The binder covers a surface of the phosphocarrier protein HPr from Lachnospiraceae that runs from an acidic stretch of β-sheet, across a short hydrophobic helix, to a second helix bearing a tryptophan and an arginine.

Target sequence: MESVKICFDNADEVWKFVNTIRKFDGEYDLAMGSYTVDAKSILGVCALGTGKSLELKLINPKGEENQLLTALHEYMVKK

The binder is an antibody Fv, made of a heavy (VH) and a light (VL) variable domain.

Starting design: VH: EVQLVQSGAEVKKPGSSVKVSCKASGGTTRRPAYSWVRQAPGQGLEWMGVIIPKAGITNYAQKFQGRVTITADESTSTAYMELSSLRSEDTAVYYCARLGDGQKAFGSWGQGTLVTVSS VL: NFMLTQPHSVSESPGKTVTISCTRSSGSISSGYVQWYQQRPGSAPTTVIYENDERPSGVPDRFSGSIDSSSNSASLTISGLKTEDEADYYCQSLDISSVVFVFGGGTKLTVL

The two are predicted to dock like this:
């Protein structure tokens, strides 16, 4: 299963991330340790919080993974 | 379509507890979320808390922190709200709601459960 | 947390148009989706608008929603008013930073 590390600096980034990923057809989860939420759920993603390294899991990307990761590049954890 | 059926009306004494159930049927959400909202007679809607059972997430309004416990049984698709240390001002209709797509809005609402607290 | 302020009541004649406002006290109205619920006497609320301007299946297109960043508010507009539209209307948004659902105080719509 493909995954990438992401982080949000503030609540505005959470809002923008969710609005961006909801435009894609695939199934994606966001995880922090044992806590896993639907990445398209504003409630779930808010509850994971900001300032932490999160794991975006590409459950069923339906061939759109390159477009998705390009759209989400600003949230990706660098090095 | 999700249908929510709540337990029946209750009459309680001050200082006791009440536990209201909300059984969901229908719908195919991967991670269903349930919220509880109450409405005192002649008053507006007051949010109490939310649960996402599969994510292990609960969050409560500050006013109810310490008195409310929201739980769920995923095997029966049933959410529960327990409110302790009841006071007369807790007299209200208690609604459950299943959050809609994206979990940002209340989609389906239960019929409501009247809880009367009388001395 | 922020507050959502609605007028206590509004009234208008059948066939006319009414707009109910919902003003956010702090932070931007654009920082969360706004929902609108209709509640008839003795009934549970039902959703008439979600995600600022979307209608659930079965809600007539004479119900519309909008947001306005300059006034920091949301609006529910009901055109072609009918007597069955007489109800209480609540706006609602999510405070993303604290994961708290916020309801407006409600507006009683009277159709005269």
């Amino acid at each position: 299963m493909e995954s990438v590390k992401i982080c949000f600096d503030n609540a505005d980034e959470v809002w923008k991330f969710v609005n961006t990923i909801r435009k894609f057809d695939g199934e994606y989860d966001l995880a922090m340790g044992s806590y896993t939420v639907d990445a398209k759920s504003i409630l779930g993603v808010c509850a994971l919080g900001t300032g932490k390294s999160l794991e975006l899991k590409l459950i069923n990307p339906k061939g759109e993974e390159n477009q998705l990761l390009t759209a989400l590049h600003e949230y990706m954890v660098k090095k | 379509e999700v249908q929510l059926v709540q337990s029946g009306a209750e009459v309680k004494k001050p200082g006791s507890s009440v536990k209201v159930s909300c059984k969901a049927s229908g719908g195919t959400t991967r991670r269903p979320a349930y919220s509880w909202v109450r409405q005192a007679p002649g008053q507006g809607l007051e949010w109490m808390g939310v649960i996402i059972p599969k994510a292990g997430i609960t969050n409560y309004a500050q006013k109810f922190q310490g008195r409310v416990t929201i739980t769920a049984d995923e095997s029966t698709s049933t959410a529960y709200m327990e409110l302790s240390s009841l006071r007369s001002e807790d007299t209200a209709v208690y609604y459950c709601a299943r959050l809609g797509d994206g979990q940002k809005a209340f989609g389906s609402w239960g019929q409501g459960t009247l809880v009367t607290v009388s001395s | 947390n922020f507050m959502l302020t609605q007028p206590h009541s509004v009234s208008e004649s059948p066939g006319k148009t009414v707009t109910i406002s919902c003003t956010r006290s702090s932070g931007s109205i654009s920082s969360g989706y706004v929902q609108w619920y209709q509640q008839r006497p003795g009934s549970a609320p039902t959703t008439v608008i979600y995600e600022n301007d979307e209608r659930p299946s079965g809600v007539p297109d004479r119900f519309s929603g909008s947001i306005d960043s300059s006034s920091n508010s949301a609006s529910l507009t009901i055109s072609g008013l009918k007597t069955e539209d007489e109800a209480d209307y609540y706006c609602q948004s999510l405070d993303i930073s604290s994961v708290v659902f916020v309801f407006g105080g409600g507006t009683k719509l009277t159709v005269l």

Nothing here is measured in a lab: both the structures and the outcomes are computed. Numbering is sequential along each chain, not by an antibody scheme. Binder residues are marked VH or VL, and unmarked residues belong to the target. Each candidate is compared with the baseline, the best design up to that point.

## Candidate 1

Will VH Arg31Ile with VL Ile96Gly let the binder engage the target more strongly?

Result: No, it is predicted to engage far less strongly.

VH Arg31, in CDR-H1, forms a salt bridge with target Asp29, hydrogen-bonds to the backbone of Thr36 and lies against Thr36 and Val37. VL Ile96, in CDR-L3, nestles among Ala11, Trp15, Ile42 and Cys46. The mutations remove a charge at one site and a whole side chain at the other, and the candidate cannot be placed reliably on the target. Either loss could be responsible. The baseline stays.

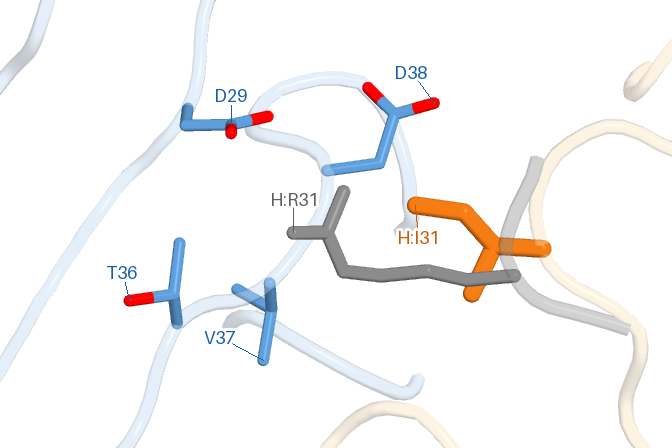
VH Arg31Ile is laid onto the earlier design's pose, with the old side chain gray, the new one orange and target Asp29, Thr36, Val37 and Asp38 blue. Throughout, dashed lines are the polar contacts of just the one model drawn; the description keeps to bonds found in a majority of the models.

## Candidate 2

What is the verdict on VH Lys54Ser: tighter, looser or the same?

Result: Tighter, according to the prediction.

VH Lys54, in CDR-H2, has no lasting partner on the target, and the serine only grazes Thr36. So faint a contact hardly explains the gain, though a short side chain may fit beside this strand more easily than a long, charged one. The mutation joins the baseline.

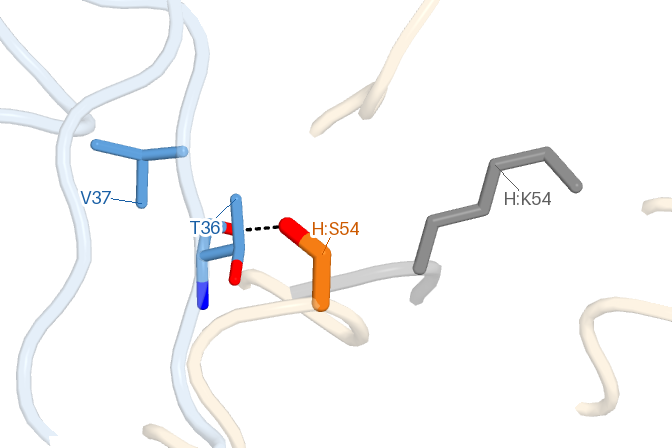
VH Lys54Ser is shown with target Thr36 and Val37.

## Candidate 3

Do VH Ser54Trp and VH Gly56Trp cost anything in binding?

Result: Yes, a great deal of predicted binding is lost.

These small CDR-H2 residues skim target Thr36 and Tyr35, respectively. With two tryptophans in their place, no dependable binding arrangement emerges. The rings may crowd the strand, or the loop may need the flexibility of glycine. Neither mutation is kept.

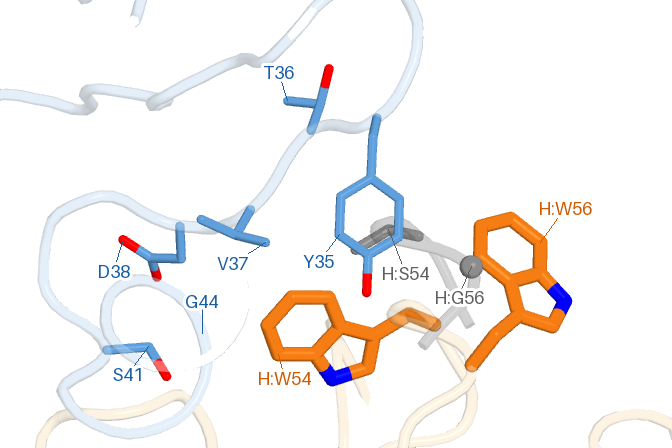
VH Ser54Trp and VH Gly56Trp appear with target Tyr35, Thr36, Val37 and Asp38.

## Candidate 4

Which binds more tightly, the baseline or the candidate with VH Ile57Ala and VL Leu94Arg?

Result: The baseline is predicted to, and it stays.

VH Ile57 in CDR-H2 rests on target Ala47, and VL Leu94 in CDR-L3 on Leu43, both on the hydrophobic helix. Alanine offers less nonpolar surface, while arginine brings a charge that is costly to bury. Either could hurt, but the candidate's position is too uncertain to show new contacts.

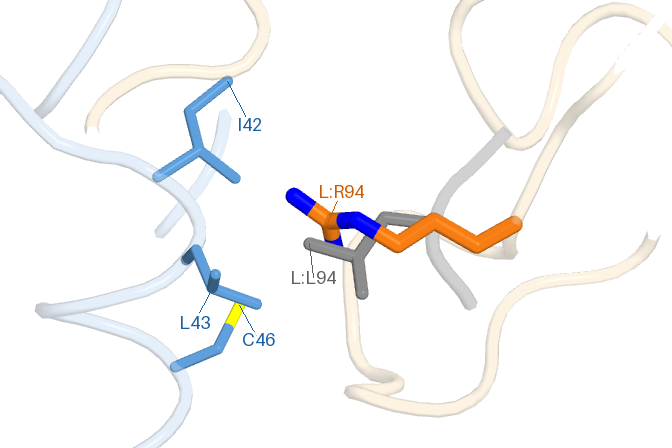
VL Leu94Arg is shown with target Ile42, Leu43 and Cys46.

## Candidate 5

Is there any reason to worry about binding with VH Arg31Gln?

Result: Yes, binding is predicted to worsen sharply.

VH Arg31 lies across target Asp29, Thr36, Val37 and Asp38, pairing its charge with Asp29. With glutamine there is no trustworthy model of the complex. This single mutation shows that the position matters, probably because the shorter, neutral amide replaces neither the charge nor the broad surface of arginine. The baseline is unchanged.

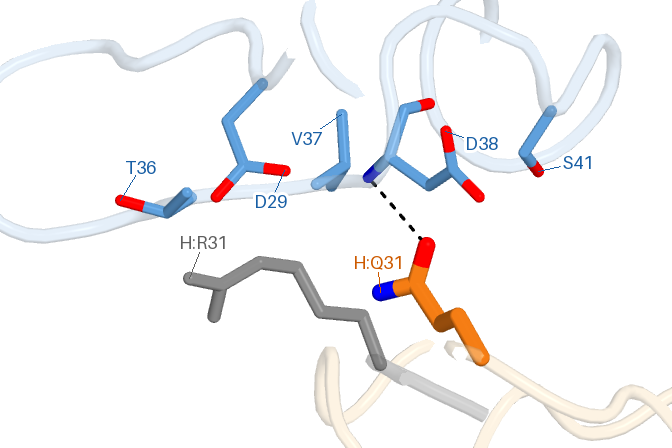
VH Arg31Gln appears with target Asp29, Thr36, Val37 and Asp38.

## Candidate 6

Where does VH Ser54Glu with VL Gly32Gln land relative to the baseline?

Result: Far below it in predicted binding.

VH Ser54 brushes target Thr36, and VL Gly32, in CDR-L1, brushes Trp15. Both grow larger, and the candidate finds no convincing fit. Glutamate may be unwelcome near the acidic sheet, or glutamine may lack room beside Trp15. Both are dropped.

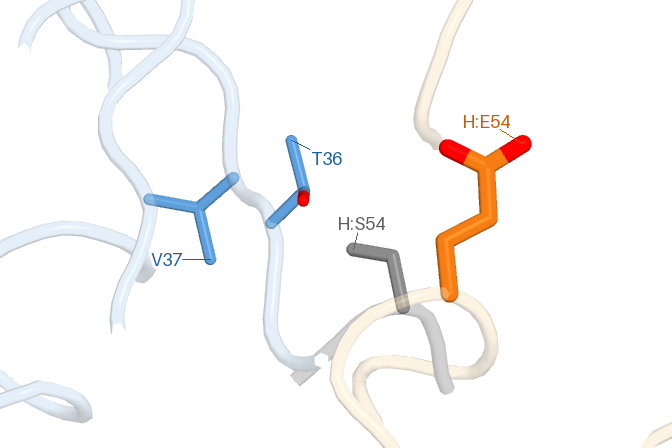
VH Ser54Glu is shown with target Thr36 and Val37.

## Candidate 7

Will VH Ile57Phe let the binder engage the target more strongly?

Result: Yes, the modelled binding is stronger.

Isoleucine and phenylalanine both sit against target Ala47, so the partner does not change. Alanine's small side chain leaves a shallow nonpolar surface, which a flat ring plausibly covers better than a branched chain. VH Phe57 is carried forward.

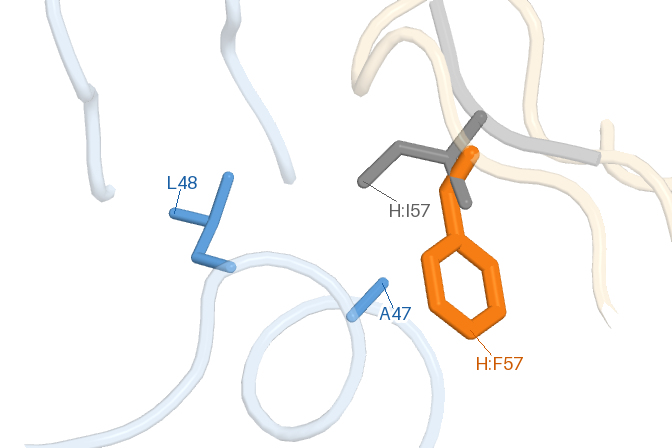
VH Ile57Phe appears with target Ala47 and Leu48.

## Candidate 8

Is binding tighter, looser or the same with VL Ile96Tyr and VL Val99Ile?

Result: Looser, by the prediction.

VL Tyr96 keeps the contacts with target Trp15, Ile42 and Cys46 but gives up Ala11. VL Ile99, also in CDR-L3, meets Cys46 as valine does. Meanwhile VL Tyr33 and VL Leu94 both lose touch with Ile42, which suggests that the added bulk props neighboring residues off the surface. The baseline stays.

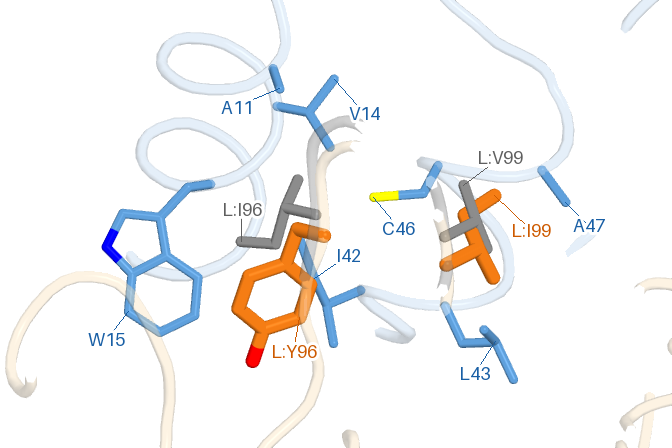
VL Ile96Tyr and VL Val99Ile are shown with target Ala11, Trp15, Ile42 and Cys46.

## Candidate 9

Do VH Arg31Thr and VH Phe57Trp cost anything in binding?

Result: Yes, binding is expected to weaken.

VH Thr31 still touches target Val37 and adds a hydrogen bond to the backbone of Asp38, but arginine's salt bridge to Asp29 and its contact with Thr36 are gone. VH Trp57 remains on Ala47, while VL Tyr33 parts from Ile42. Reduced coverage of the sheet is a likely cause, although the tryptophan may contribute. Neither mutation is kept.

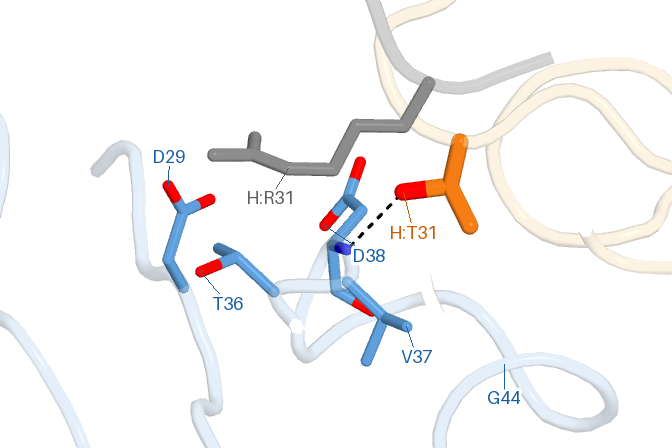
VH Arg31Thr appears with target Asp29, Thr36, Val37 and Asp38.

## Candidate 10

Which binds more tightly, the baseline or the candidate with VH Arg31His and VL Val99Lys?

Result: The candidate is predicted to.

VH His31 trades the salt bridge with target Asp29 for a hydrogen bond, and lies against Asp29 and Asp38 as well as Thr36 and Val37. Next door, VH Arg30 gains a salt bridge with Glu27 and a hydrogen bond to the backbone of Tyr28. VL Lys99 keeps valine's contact with Cys46, presumably through its hydrocarbon stem. Elsewhere, VH Val50 gains contact with Leu43 and VL Ile96 leaves Ala11.

A better seating of CDR-H1 on the sheet could explain the gain, but neither mutation can be credited alone. Both enter the baseline.

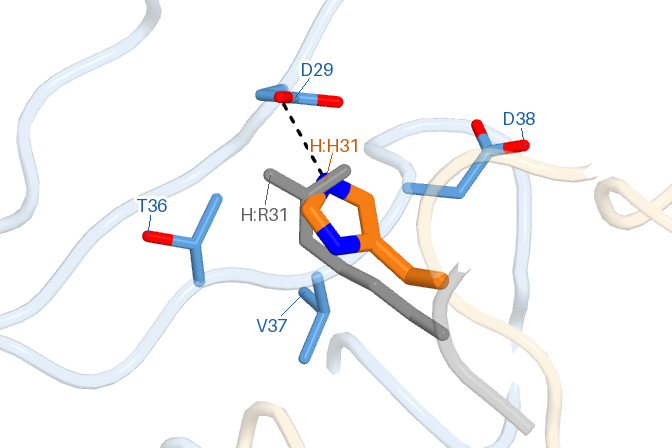
VH Arg31His is shown with target Asp29, Thr36, Val37 and Asp38.

## Candidate 11

Is there any reason to worry about binding with VH Arg30Glu and VH Gly102Asp?

Result: Yes, binding is predicted to worsen.

VH Arg30 forms salt bridges with target Glu27, Asp29 and Asp38 and bonds to the backbone of Tyr28. Glutamate holds none of these partners, and the acidic cluster probably repels it. In CDR-H3, VH Gly102 lightly touches Asp38, Lys40 and Ser41, whereas aspartate makes no consistent contact. A new hydrogen bond from VL Lys99 to the backbone of Cys46 does not make up for the pair, and the baseline stays.

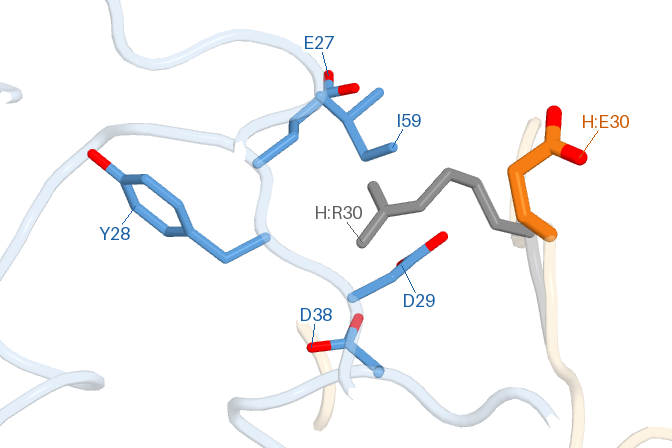
VH Arg30Glu appears with target Glu27, Tyr28, Asp29 and Asp38.

## Candidate 12

Where does VL Ser30Gly land relative to the baseline?

Result: On par with it in predicted binding.

VL Ser30, in CDR-L1, only just reaches target Trp15, and glycine hydrogen-bonds to that residue through its own backbone. VH Lys104 also comes close to the like-charged Arg22. These effects may cancel, or both may be minor. The serine seems dispensable, but the mutation is not adopted.

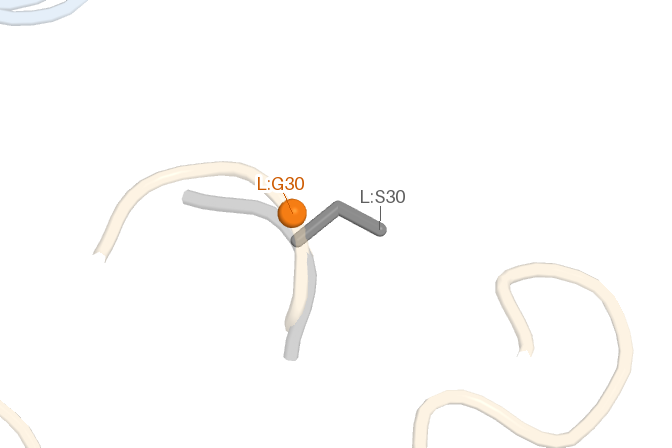
VL Ser30Gly is shown with no target residue close enough to draw.

## Candidate 13

Will VH Val50Met with VL Glu51Trp let the binder engage the target more strongly?

Result: No, the computed binding is weaker.

VH Met50, in CDR-H2, leans on target Leu43 just as valine does. VL Glu51, in CDR-L2, forms a salt bridge with Arg22, whereas tryptophan merely lies against it. Losing the charge pair is the likelier explanation, though methionine may also fit less well. Both mutations are set aside.

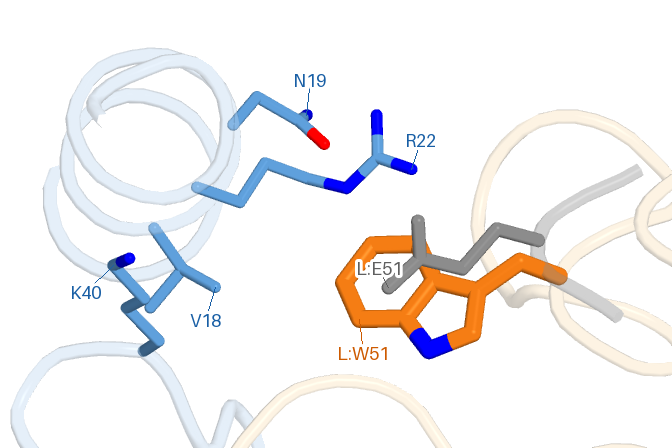
VL Glu51Trp appears with target Val18, Asn19, Arg22 and Lys40.

## Candidate 14

What is the verdict on VH Thr29Ser: tighter, looser or the same?

Result: About the same, as modelled.

Neither residue at this CDR-H1 position keeps in contact with the target, so removing a methyl group probably leaves the interface undisturbed. The baseline retains threonine.

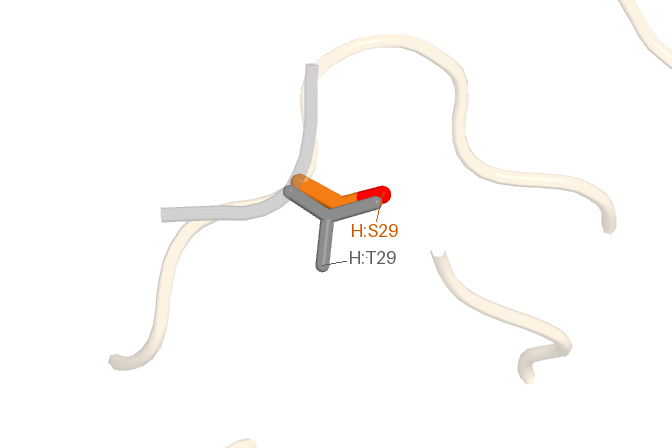
VH Thr29Ser is shown without target residues, as none is near enough to draw.

## Candidate 15

Do VL Ser31Ile and VL Tyr33Trp cost anything in binding?

Result: No, predicted binding holds at about the same level.

In CDR-L1, VL Ile31 makes fuller contact with target Trp15 than serine does. VL Tyr33 rests on Trp15 and Arg22 and hydrogen-bonds to Asn19 and Arg22. Tryptophan loses those bonds but spreads over Trp15, Val18, Asn19, Arg22 and Ile42. Wider packing may offset the lost polar contacts. With no net gain, the baseline stays.

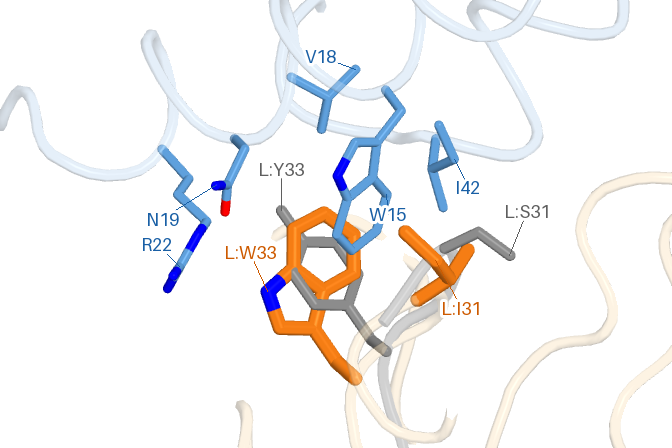
VL Tyr33Trp and VL Ser31Ile appear with target Trp15, Val18, Asn19, Arg22 and Ile42.

## Candidate 16

Which binds more tightly, the baseline or the candidate with VH Ala33Ile and VH Lys104Asp?

Result: The candidate does, in the prediction.

Neither original residue has a stable target contact in the baseline. VH Asp104, in CDR-H3, forms a salt bridge with target Arg22 and sits against Ile42, while VH Ile33, in CDR-H1, grazes Ser41 and Leu43. Arg22 gains a hydrogen bond with the backbone of VH Gly102 and loses one with VL Tyr33, and VH Ser54 settles onto Thr36.

Swapping a positive charge for a negative one beside an arginine is a natural explanation, but the isoleucine may help too. Both mutations are carried forward.

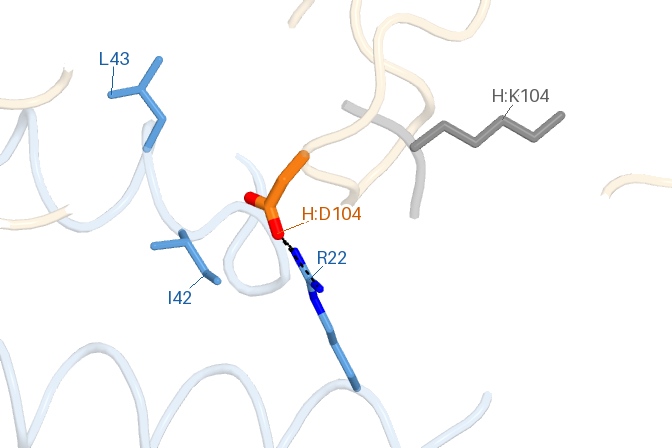
VH Lys104Asp is shown with target Arg22, Ile42 and Leu43, the old binder laid onto the new pose.

## Candidate 17

Is there any reason to worry about binding with VH Thr28Ser?

Result: No, it is predicted to leave binding much as it is.

This CDR-H1 position has no regular target partner before or after the change, and serine preserves its small, polar character. The baseline is unchanged.

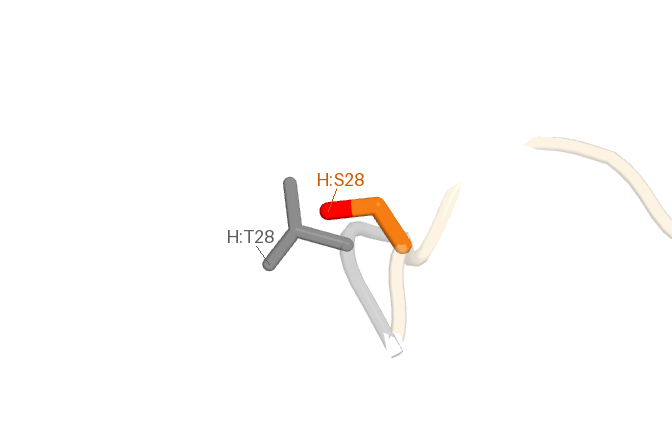
VH Thr28Ser appears with no target residue near enough to draw.

## Candidate 18

Where does VH His31Phe land relative to the baseline?

Result: On par with it in computed binding.

Phenylalanine covers the same target residues as histidine, namely Asp29, Thr36, Val37 and Asp38, without the hydrogen bond to Asp29. VH Arg30 loses its packing against Glu27, its bond to the Tyr28 backbone and its salt bridge with Asp38, while VL Ile96 gains contact with Cys46. The tie suggests that a flat ring on the sheet matters more here than histidine's hydrogen bond. Histidine stays.

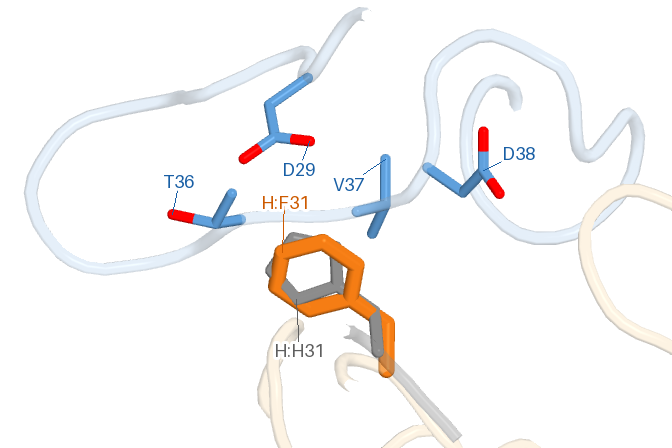
VH His31Phe is shown with target Asp29, Thr36, Val37 and Asp38.

## The final design

Candidate 16 is the best overall, with a confidently modelled interface and far better predicted binding than the start. It carries Arg31His, Ala33Ile, Lys54Ser, Ile57Phe and Lys104Asp in VH, and Val99Lys in VL.

Final sequence: VH: EVQLVQSGAEVKKPGSSVKVSCKASGGTTRHPIYSWVRQAPGQGLEWMGVIIPSAGFTNYAQKFQGRVTITADESTSTAYMELSSLRSEDTAVYYCARLGDGQDAFGSWGQGTLVTVSS VL: NFMLTQPHSVSESPGKTVTISCTRSSGSISSGYVQWYQQRPGSAPTTVIYENDERPSGVPDRFSGSIDSSSNSASLTISGLKTEDEADYYCQSLDISSKVFVFGGGTKLTVL

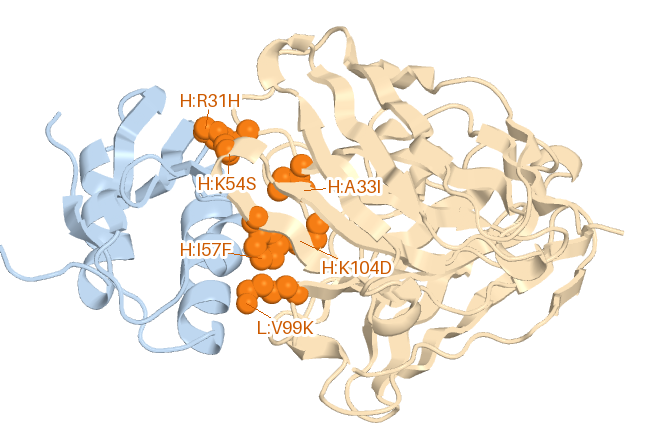
The whole final complex shows the target in pale blue and the binder in pale orange, with side chains that differ from the start as orange spheres.

## What this target wants

On the acidic sheet, the predictions favor arginine at VH 30, facing target Glu27, Asp29 and Asp38, and a broad, flat side chain at VH 31, where histidine and phenylalanine do about equally well. Beside Thr36, they favor a small residue such as serine at VH 54.

On the hydrophobic helix, they favor nonpolar cover: VH Phe57 on target Ala47, and VH Val50, VH Ile52, VL Leu94, VL Ile96 and VL Phe101 around Ile42 and Leu43. Lysine is accommodated at VL 99, against Leu43 and Cys46.

On the other helix, they favor acidic residues at VL 51 and VH 104 to pair with target Arg22, and an aromatic ring at VL 33 over Trp15 and Asn19.

The clearest thing to avoid is glutamine at VH 31. The other warnings come from paired mutations and are less certain. The predictions disfavor acidic residues near the acidic sheet, bulk at VH 54, VH 56 or VL 32, arginine at VL 94, trimming VH 57 or VL 96, enlarging VL 96, and giving up the salt bridge from VL 51 to target Arg22.